# Editing a minibinder against a phage thioredoxin-like protein

The target was a thioredoxin-like fold domain-containing protein from Pogseptimavirus VspSw1.

Target sequence: MKIYLFSSNGCYPCEKAQDVVSKILKENPLIDIIKVTRPDPLFASYGVVMVPTLLIDPGDKPGAALVGVSNITKVEVEGLLRDFGFLQ

Starting binder: GFEFELKSEEDIEKLADEIVDWFKKNKPKASSLGRLPYSPDPKKKARYKFIKLQLLYRVAELAAKGASEEEIRRKVKKAASEALKELKAA

Here is the predicted structure of the unmutated complex.
Amino acid sequence: MKIYLFSSNGCYPCEKAQDVVSKILKENPLIDIIKVTRPDPLFASYGVVMVPTLLIDPGDKPGAALVGVSNITKVEVEGLLRDFGFLQ
Amino acid sequence: GFEFELKSEEDIEKLADEIVDWFKKNKPKASSLGRLPYSPDPKKKARYKFIKLQLLYRVAELAAKGASEEEIRRKVKKAASEALKELKAA
Repeated sequence: MKIYLFSSNGCYPCEKAQDVVSKILKENPLIDIIKVTRPDPLFASYGVVMVPTLLIDPGDKPGAALVGVSNITKVEVEGLLRDFGFLQ
Repeated sequence: GFEFELKSEEDIEKLADEIVDWFKKNKPKASSLGRLPYSPDPKKKARYKFIKLQLLYRVAELAAKGASEEEIRRKVKKAASEALKELKAA
């Protein structure tokens, strides 16, 4: 059960996505979202090409990803977290 | 679906062209490509499908910004080549 924000240095869209994630984490301190910055072997492990990408890996169950800053909004991320049971 | 393994750099270039050609024919909305399924079992086939969907999103994103077909093909081939290099390095 892992939640990642895939990012890169010098990426303004990634900074905007991090701002969204940071606000959600402040409001929900029990949620852990791991920032992964290129280069990192987790990119290849998950097949992530585009940044920013928010990815939920629930383990042995189907997961999901939000690809691109226009999809990594507070509403979209909270909806996804709720769908996977991380928020009520 | 395009369920095949990436075997070489030539295959990646063909993949990029196939994605662009598919996009030209189908013209999917970028909003329908932003939330992608992720398989919890990251077998090579599932990772390649996820890579293909991300590249399709890239095509849609560039098209929405008004990029020419030539620029779209060039940037998508570069992204696909970089993805292959990362898979080989892991």

All structures and binding outcomes here are computed predictions, with no measurements behind them.

Step 1. R58F replaced an arginine in the binder's second helix that rested against target M50. In this variant, predicted recognition of the target was better, and it became the working design. Phenylalanine kept the contact, probably offering methionine a more suitable nonpolar partner.

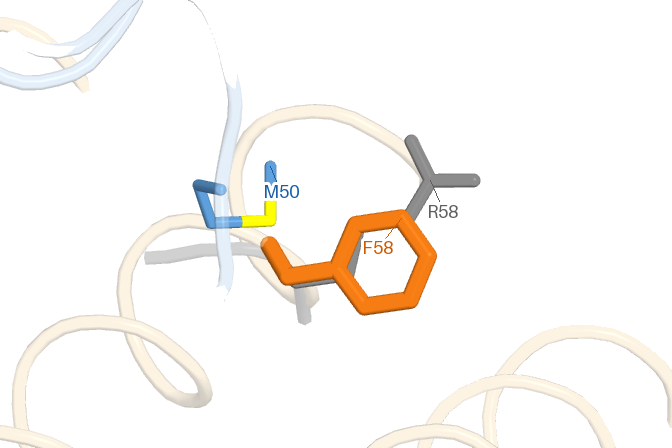
R58F beside target M50, with the old side chain gray, the new one orange and target residues blue. The close-ups each come from a single predicted structure, whose polar contacts are dashed; the text follows the consensus of the predictions, so the two can differ.

Step 2. L36V changed a strand residue that hydrogen-bonded to target A65, backbone to backbone, and touched V67. F50R changed a second-helix ring lying against target G47, L55 and A65. I'd call the pair a heavy loser for predicted binding. No reliable complex emerged. Burying a charge in that nonpolar patch was plausibly costly, though valine may have contributed.

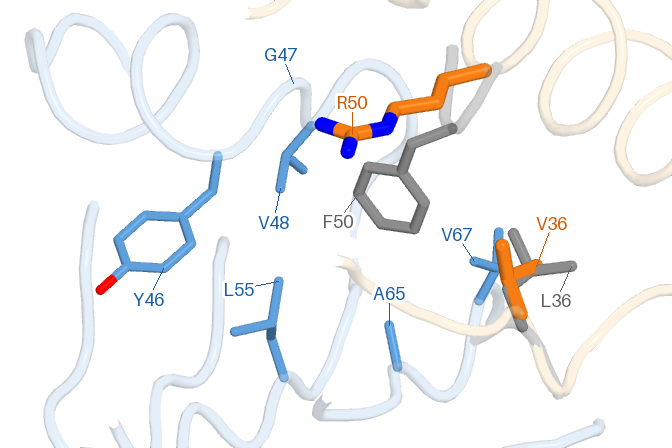
F50R and L36V near target V48, L55, A65 and V67.

Step 3. R35N and Y38K both altered the binder's strand. R35 touched target L66 and formed a salt bridge with D83, while Y38 met target Y46, L55, G63 and A64. Following these replacements, predicted binding was worse, and the binder's placement was uncertain. Losing the salt bridge or putting lysine beside leucine could each explain it.

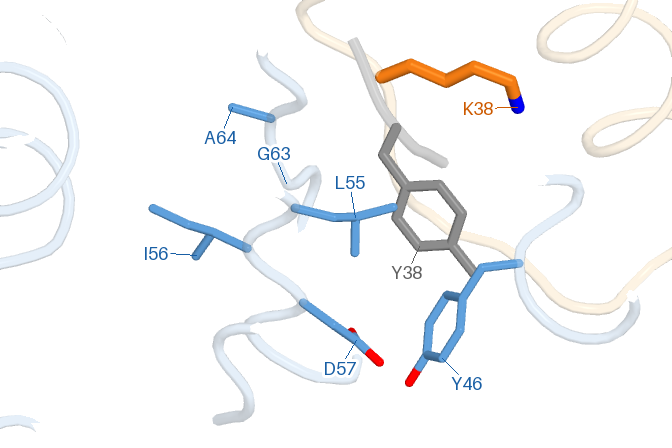
Y38K near target Y46, L55, G63 and A64.

Step 4. G34P, R47Q and E86D came together. The binder's loop residue G34 and second-helix R47 hydrogen-bonded to the backbone of target V67 and S45, respectively, while third-helix E86 only grazed target A44. This binder was predicted to bind less avidly than the working design. Q47 kept its bond and D86 gained a salt bridge to target R38, but P34 lost the V67 bond. Proline, which has no backbone NH, was a reasonable suspect.

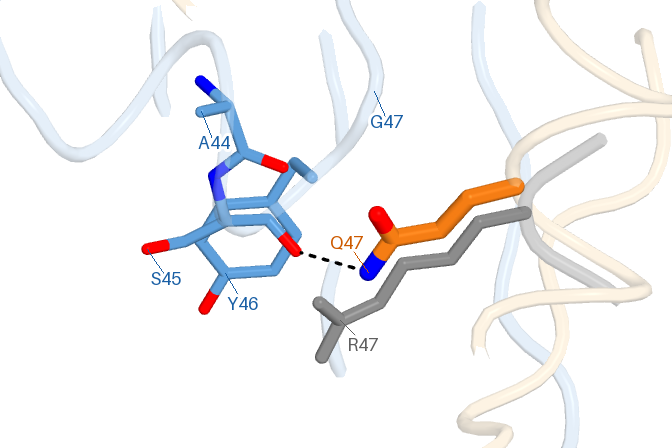
R47Q near target A44, S45, Y46 and G47.

Step 5. S31N changed a loop residue that brushed target N71. Q54D changed a second-helix glutamine that hydrogen-bonded to the backbone of target G47, V49 and M50. Together they were expected to lower affinity sharply, and no dependable arrangement was found. Aspartate is shorter and cannot donate hydrogen bonds as glutamine does, so it probably could not serve that loop.

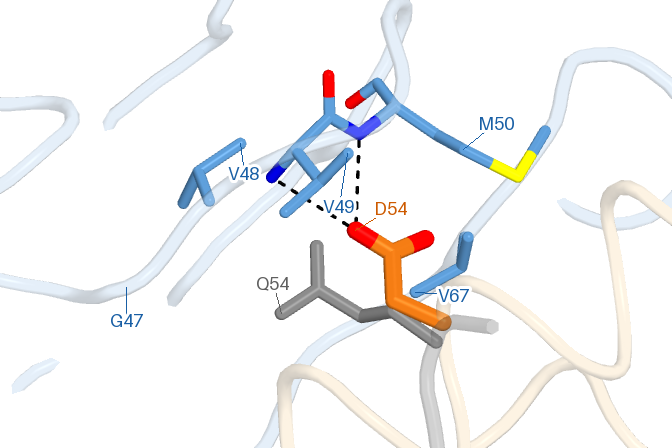
Q54D beside target G47, V48, V49 and M50.

Step 6. Y38V removed the strand's ring from target Y46, L55, G63 and A64, while Y57N removed a second-helix ring from target M50, V67 and G68. Predicted recognition stayed about the same, and the working design stood. V38 traded target Y46 for A65 and kept the position's backbone bond to G63, while N57 bonded to the target's V67 backbone. Either both changes were tolerated or a gain offset a loss.

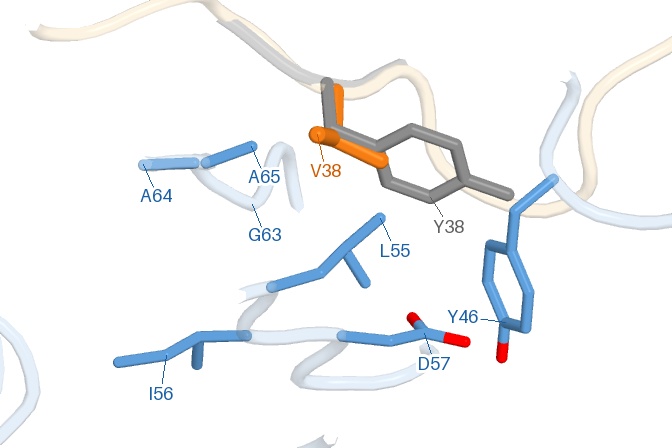
Y38V near target Y46, L55, G63 and A65.

Step 7. I19V altered a first-helix residue with no lasting target contact, F58Y the ring against target M50, and E86D the glutamate grazing target A44. I'd call the trio a predicted winner, and all were carried forward. Y58 stayed against M50, while D86 touched target F43 and formed a salt bridge with R38. That charge pairing may have helped, although it was not tested alone.

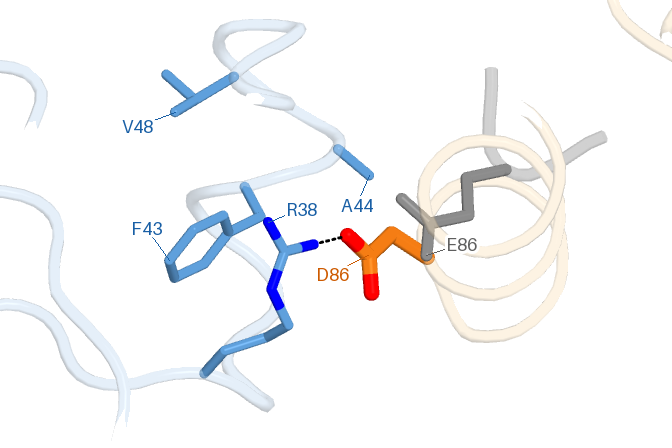
E86D near target R38, F43 and A44.

Step 8. R35N, Y38W and Q54Y replaced the binder's partner for target D83, its ring beside target L55, and its glutamine bonded to the target's G47–M50 loop. Following them, predicted binding was far worse, with no convincing placement. The bulky rings may have crowded the interface, and asparagine could not form a salt bridge.

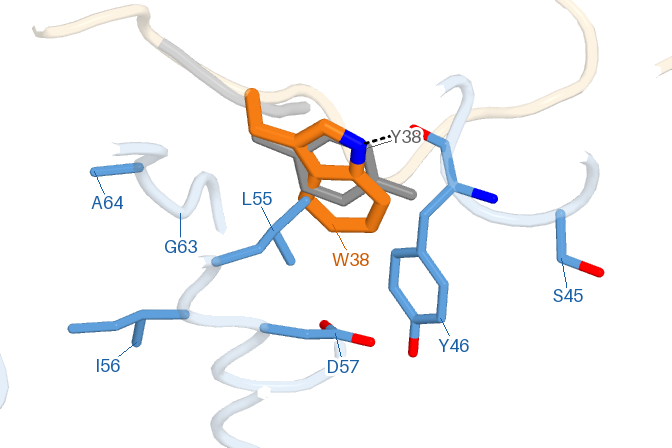
Y38W near target Y46, L55, G63 and A64.

Step 9. Y38F took the hydroxyl off the ring touching target Y46, L55 and A64. R47H replaced an arginine then bonded to the target's A44 backbone. The binder with both was predicted to bind less avidly. F38 kept its neighbors and H47 bonded to the target's S45 backbone, while binder P40 lost touch with target K61. These modest shifts did not clearly explain the decline.

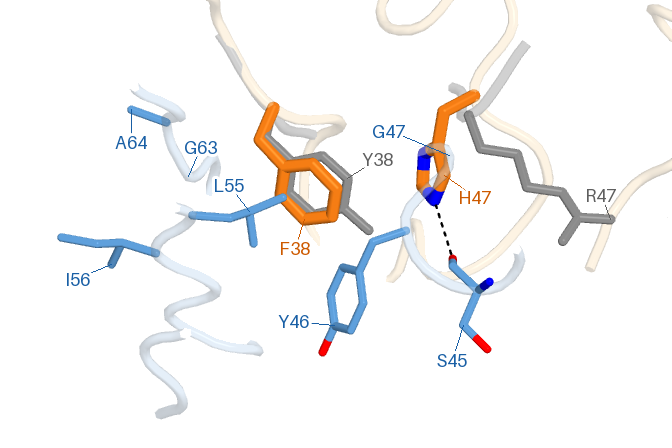
Y38F and R47H near target S45, Y46, G47 and L55.

Step 10. R35M and D86W replaced the binder's partners for target D83 and R38, respectively, and P40M replaced a loop proline touching target K61. The set was expected to lower affinity greatly. M35 lay against target L66 and L80, M40 against Y46 and D57, and W86 against A44. Both salt bridges vanished, and the new nonpolar contacts apparently could not compensate.

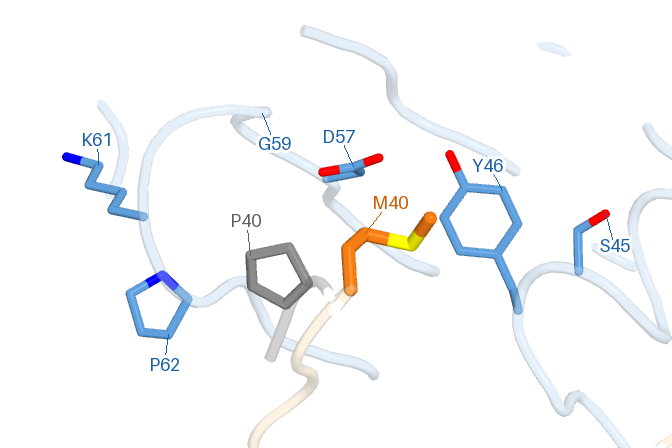
P40M near target Y46, D57, K61 and P62.

Step 11. L36V, Q54W and Y57L changed the strand residue paired with target A65, the glutamine bonded to the target's G47–M50 loop, and the ring against target V67 and G68. Predicted recognition was far poorer, and the complex could not be modelled reliably. Tryptophan probably could not reproduce glutamine's hydrogen bonds, though the other replacements might have shared the blame.

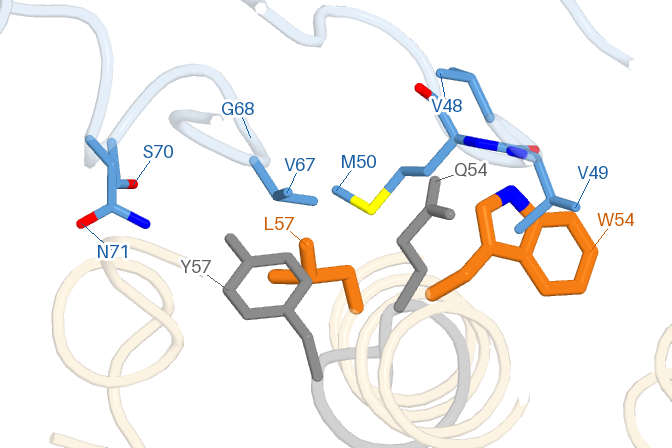
Q54W and Y57L near target V49, M50, V67 and G68.

Step 12. Y38V again removed the ring beside target Y46, L55 and A64, this time with I51M, at a second-helix position touching target G47 and V49. I'd call the pair a big predicted winner, and it became the working design. V38 again reached target A65, and M51 kept isoleucine's partners. Binder L55 newly touched target V49, and binder R47 met target Y46. A compact valine and a flexible methionine may have let the surfaces settle together, but neither was isolated.

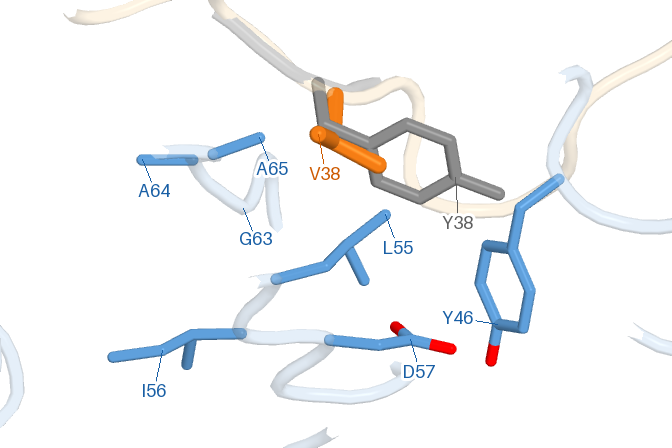
Y38V near target L55, G63, A64 and A65.

Step 13. P42Q changed a loop proline that skimmed target S45. Y57R changed the tyrosine touching target V67 and G68, by then also bonded to N71. Following these replacements, predicted binding was better, and both were kept. Q42 bonded to the target's Y46 backbone, and R57 to its V67 backbone and S70. Binder K43 also settled against target S45 and Y46. Long hydrogen-bond donors seemed to suit these spots.

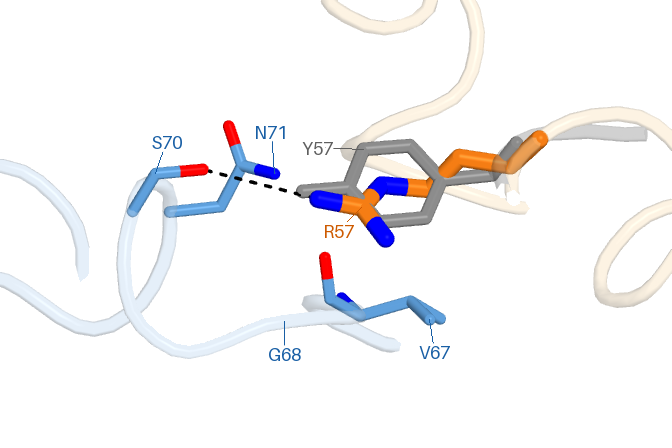
Y57R near target V67, G68, S70 and N71.

Step 14. G34D replaced the glycine bonded to the target's V67 backbone, and K43Q the loop lysine against target S45 and Y46. This binder was predicted to bind less avidly. D34 bonded to target N71 instead of V67, Q43 made no steady contact, and binder E82 lost a salt bridge with target R38. As in step 4, replacing glycine coincided with losing the V67 bond, suggesting that its flexibility mattered.

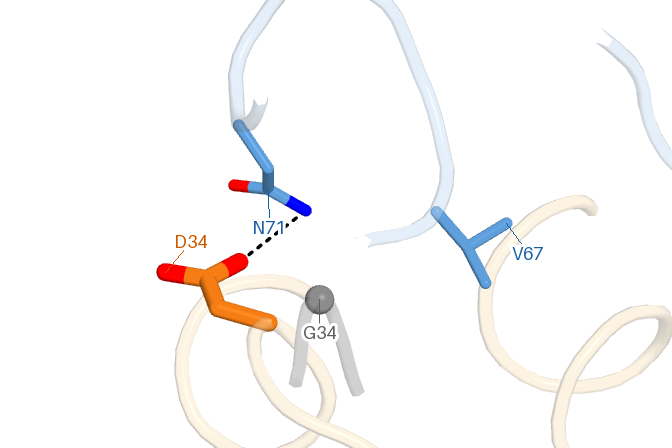
G34D near target V67 and N71.

Step 15. Q54V alone replaced the glutamine bonded to the backbone of target G47, V49 and M50. It was expected to lower affinity steeply. Valine touched target M50 and V67 but made none of those bonds. This was the cleanest evidence that the site favored glutamine's amide, and it fitted steps 5, 8 and 11.

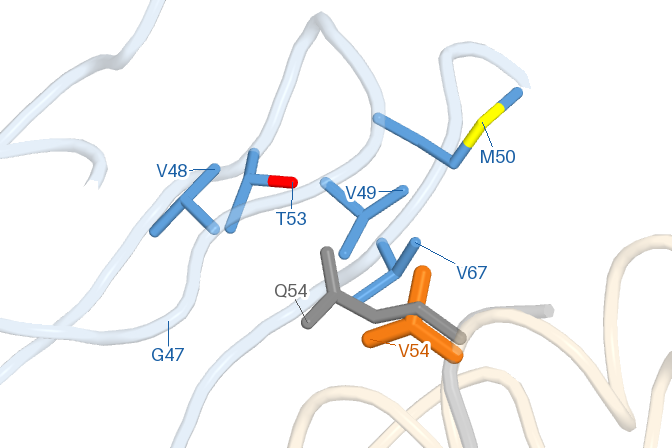
Q54V beside target G47, V49, M50 and V67.

Step 16. R35N replaced the arginine touching target L66, L80 and D83, and M51F the methionine against target G47 and V49. Predicted recognition was far poorer. N35 made only glancing contacts, F51 kept only V49, and binder G34 and Q42 lost their bonds to the target's backbone. The missing salt bridge, the rigid ring or both may have unseated the binder.

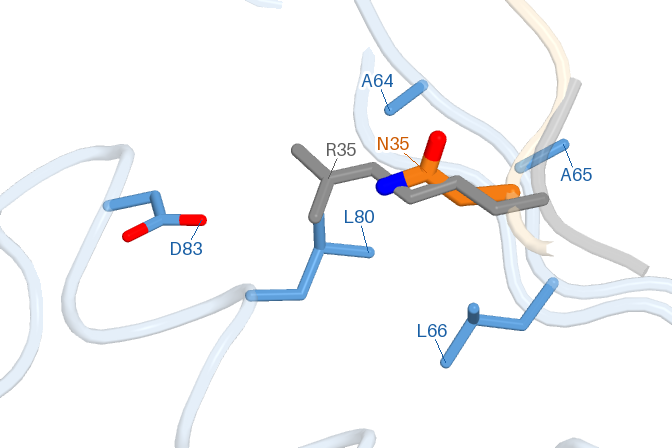
R35N near target L66, L80 and D83.

The best design came from step 13 and carried I19V, Y38V, P42Q, I51M, Y57R, R58Y and E86D. It was predicted to bind far better than the starting binder, through a confidently modelled interface.

Final binder: GFEFELKSEEDIEKLADEVVDWFKKNKPKASSLGRLPVSPDQKKKARYKFMKLQLLRYVAELAAKGASEEEIRRKVKKAASEALKDLKAA

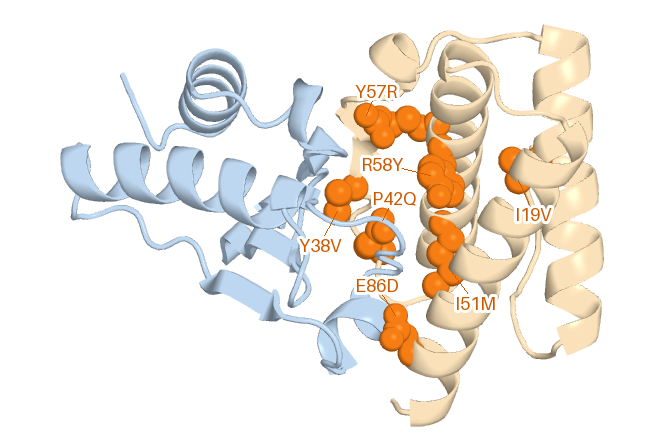
The final complex, with the target pale blue, the binder pale orange and side chains that differ from the start as orange spheres.

The predictions favored a binder that satisfied the target's exposed backbone. Binder Q54, bonded to target G47, V49 and M50, had the clearest support. Binder G34, L36 and V38 paired with target V67, A65 and G63, while Q42, R47 and R57 added further bonds to the backbone.

Around these, the favored residues were largely nonpolar: binder F50 and the compact V38 against target L55 and A65, M51 against V49, and an aromatic ring at binder position 58 against target M50. Opposite charges completed the interface, with binder R35 facing target D83, and binder E82 and D86 facing target R38.

The predictions argued most firmly against replacing binder Q54. With less certainty, since these changes came in groups, they also disfavored replacing G34 or R35, using valine at 36, placing positive charge at 38 or 50, and putting a ring at 51.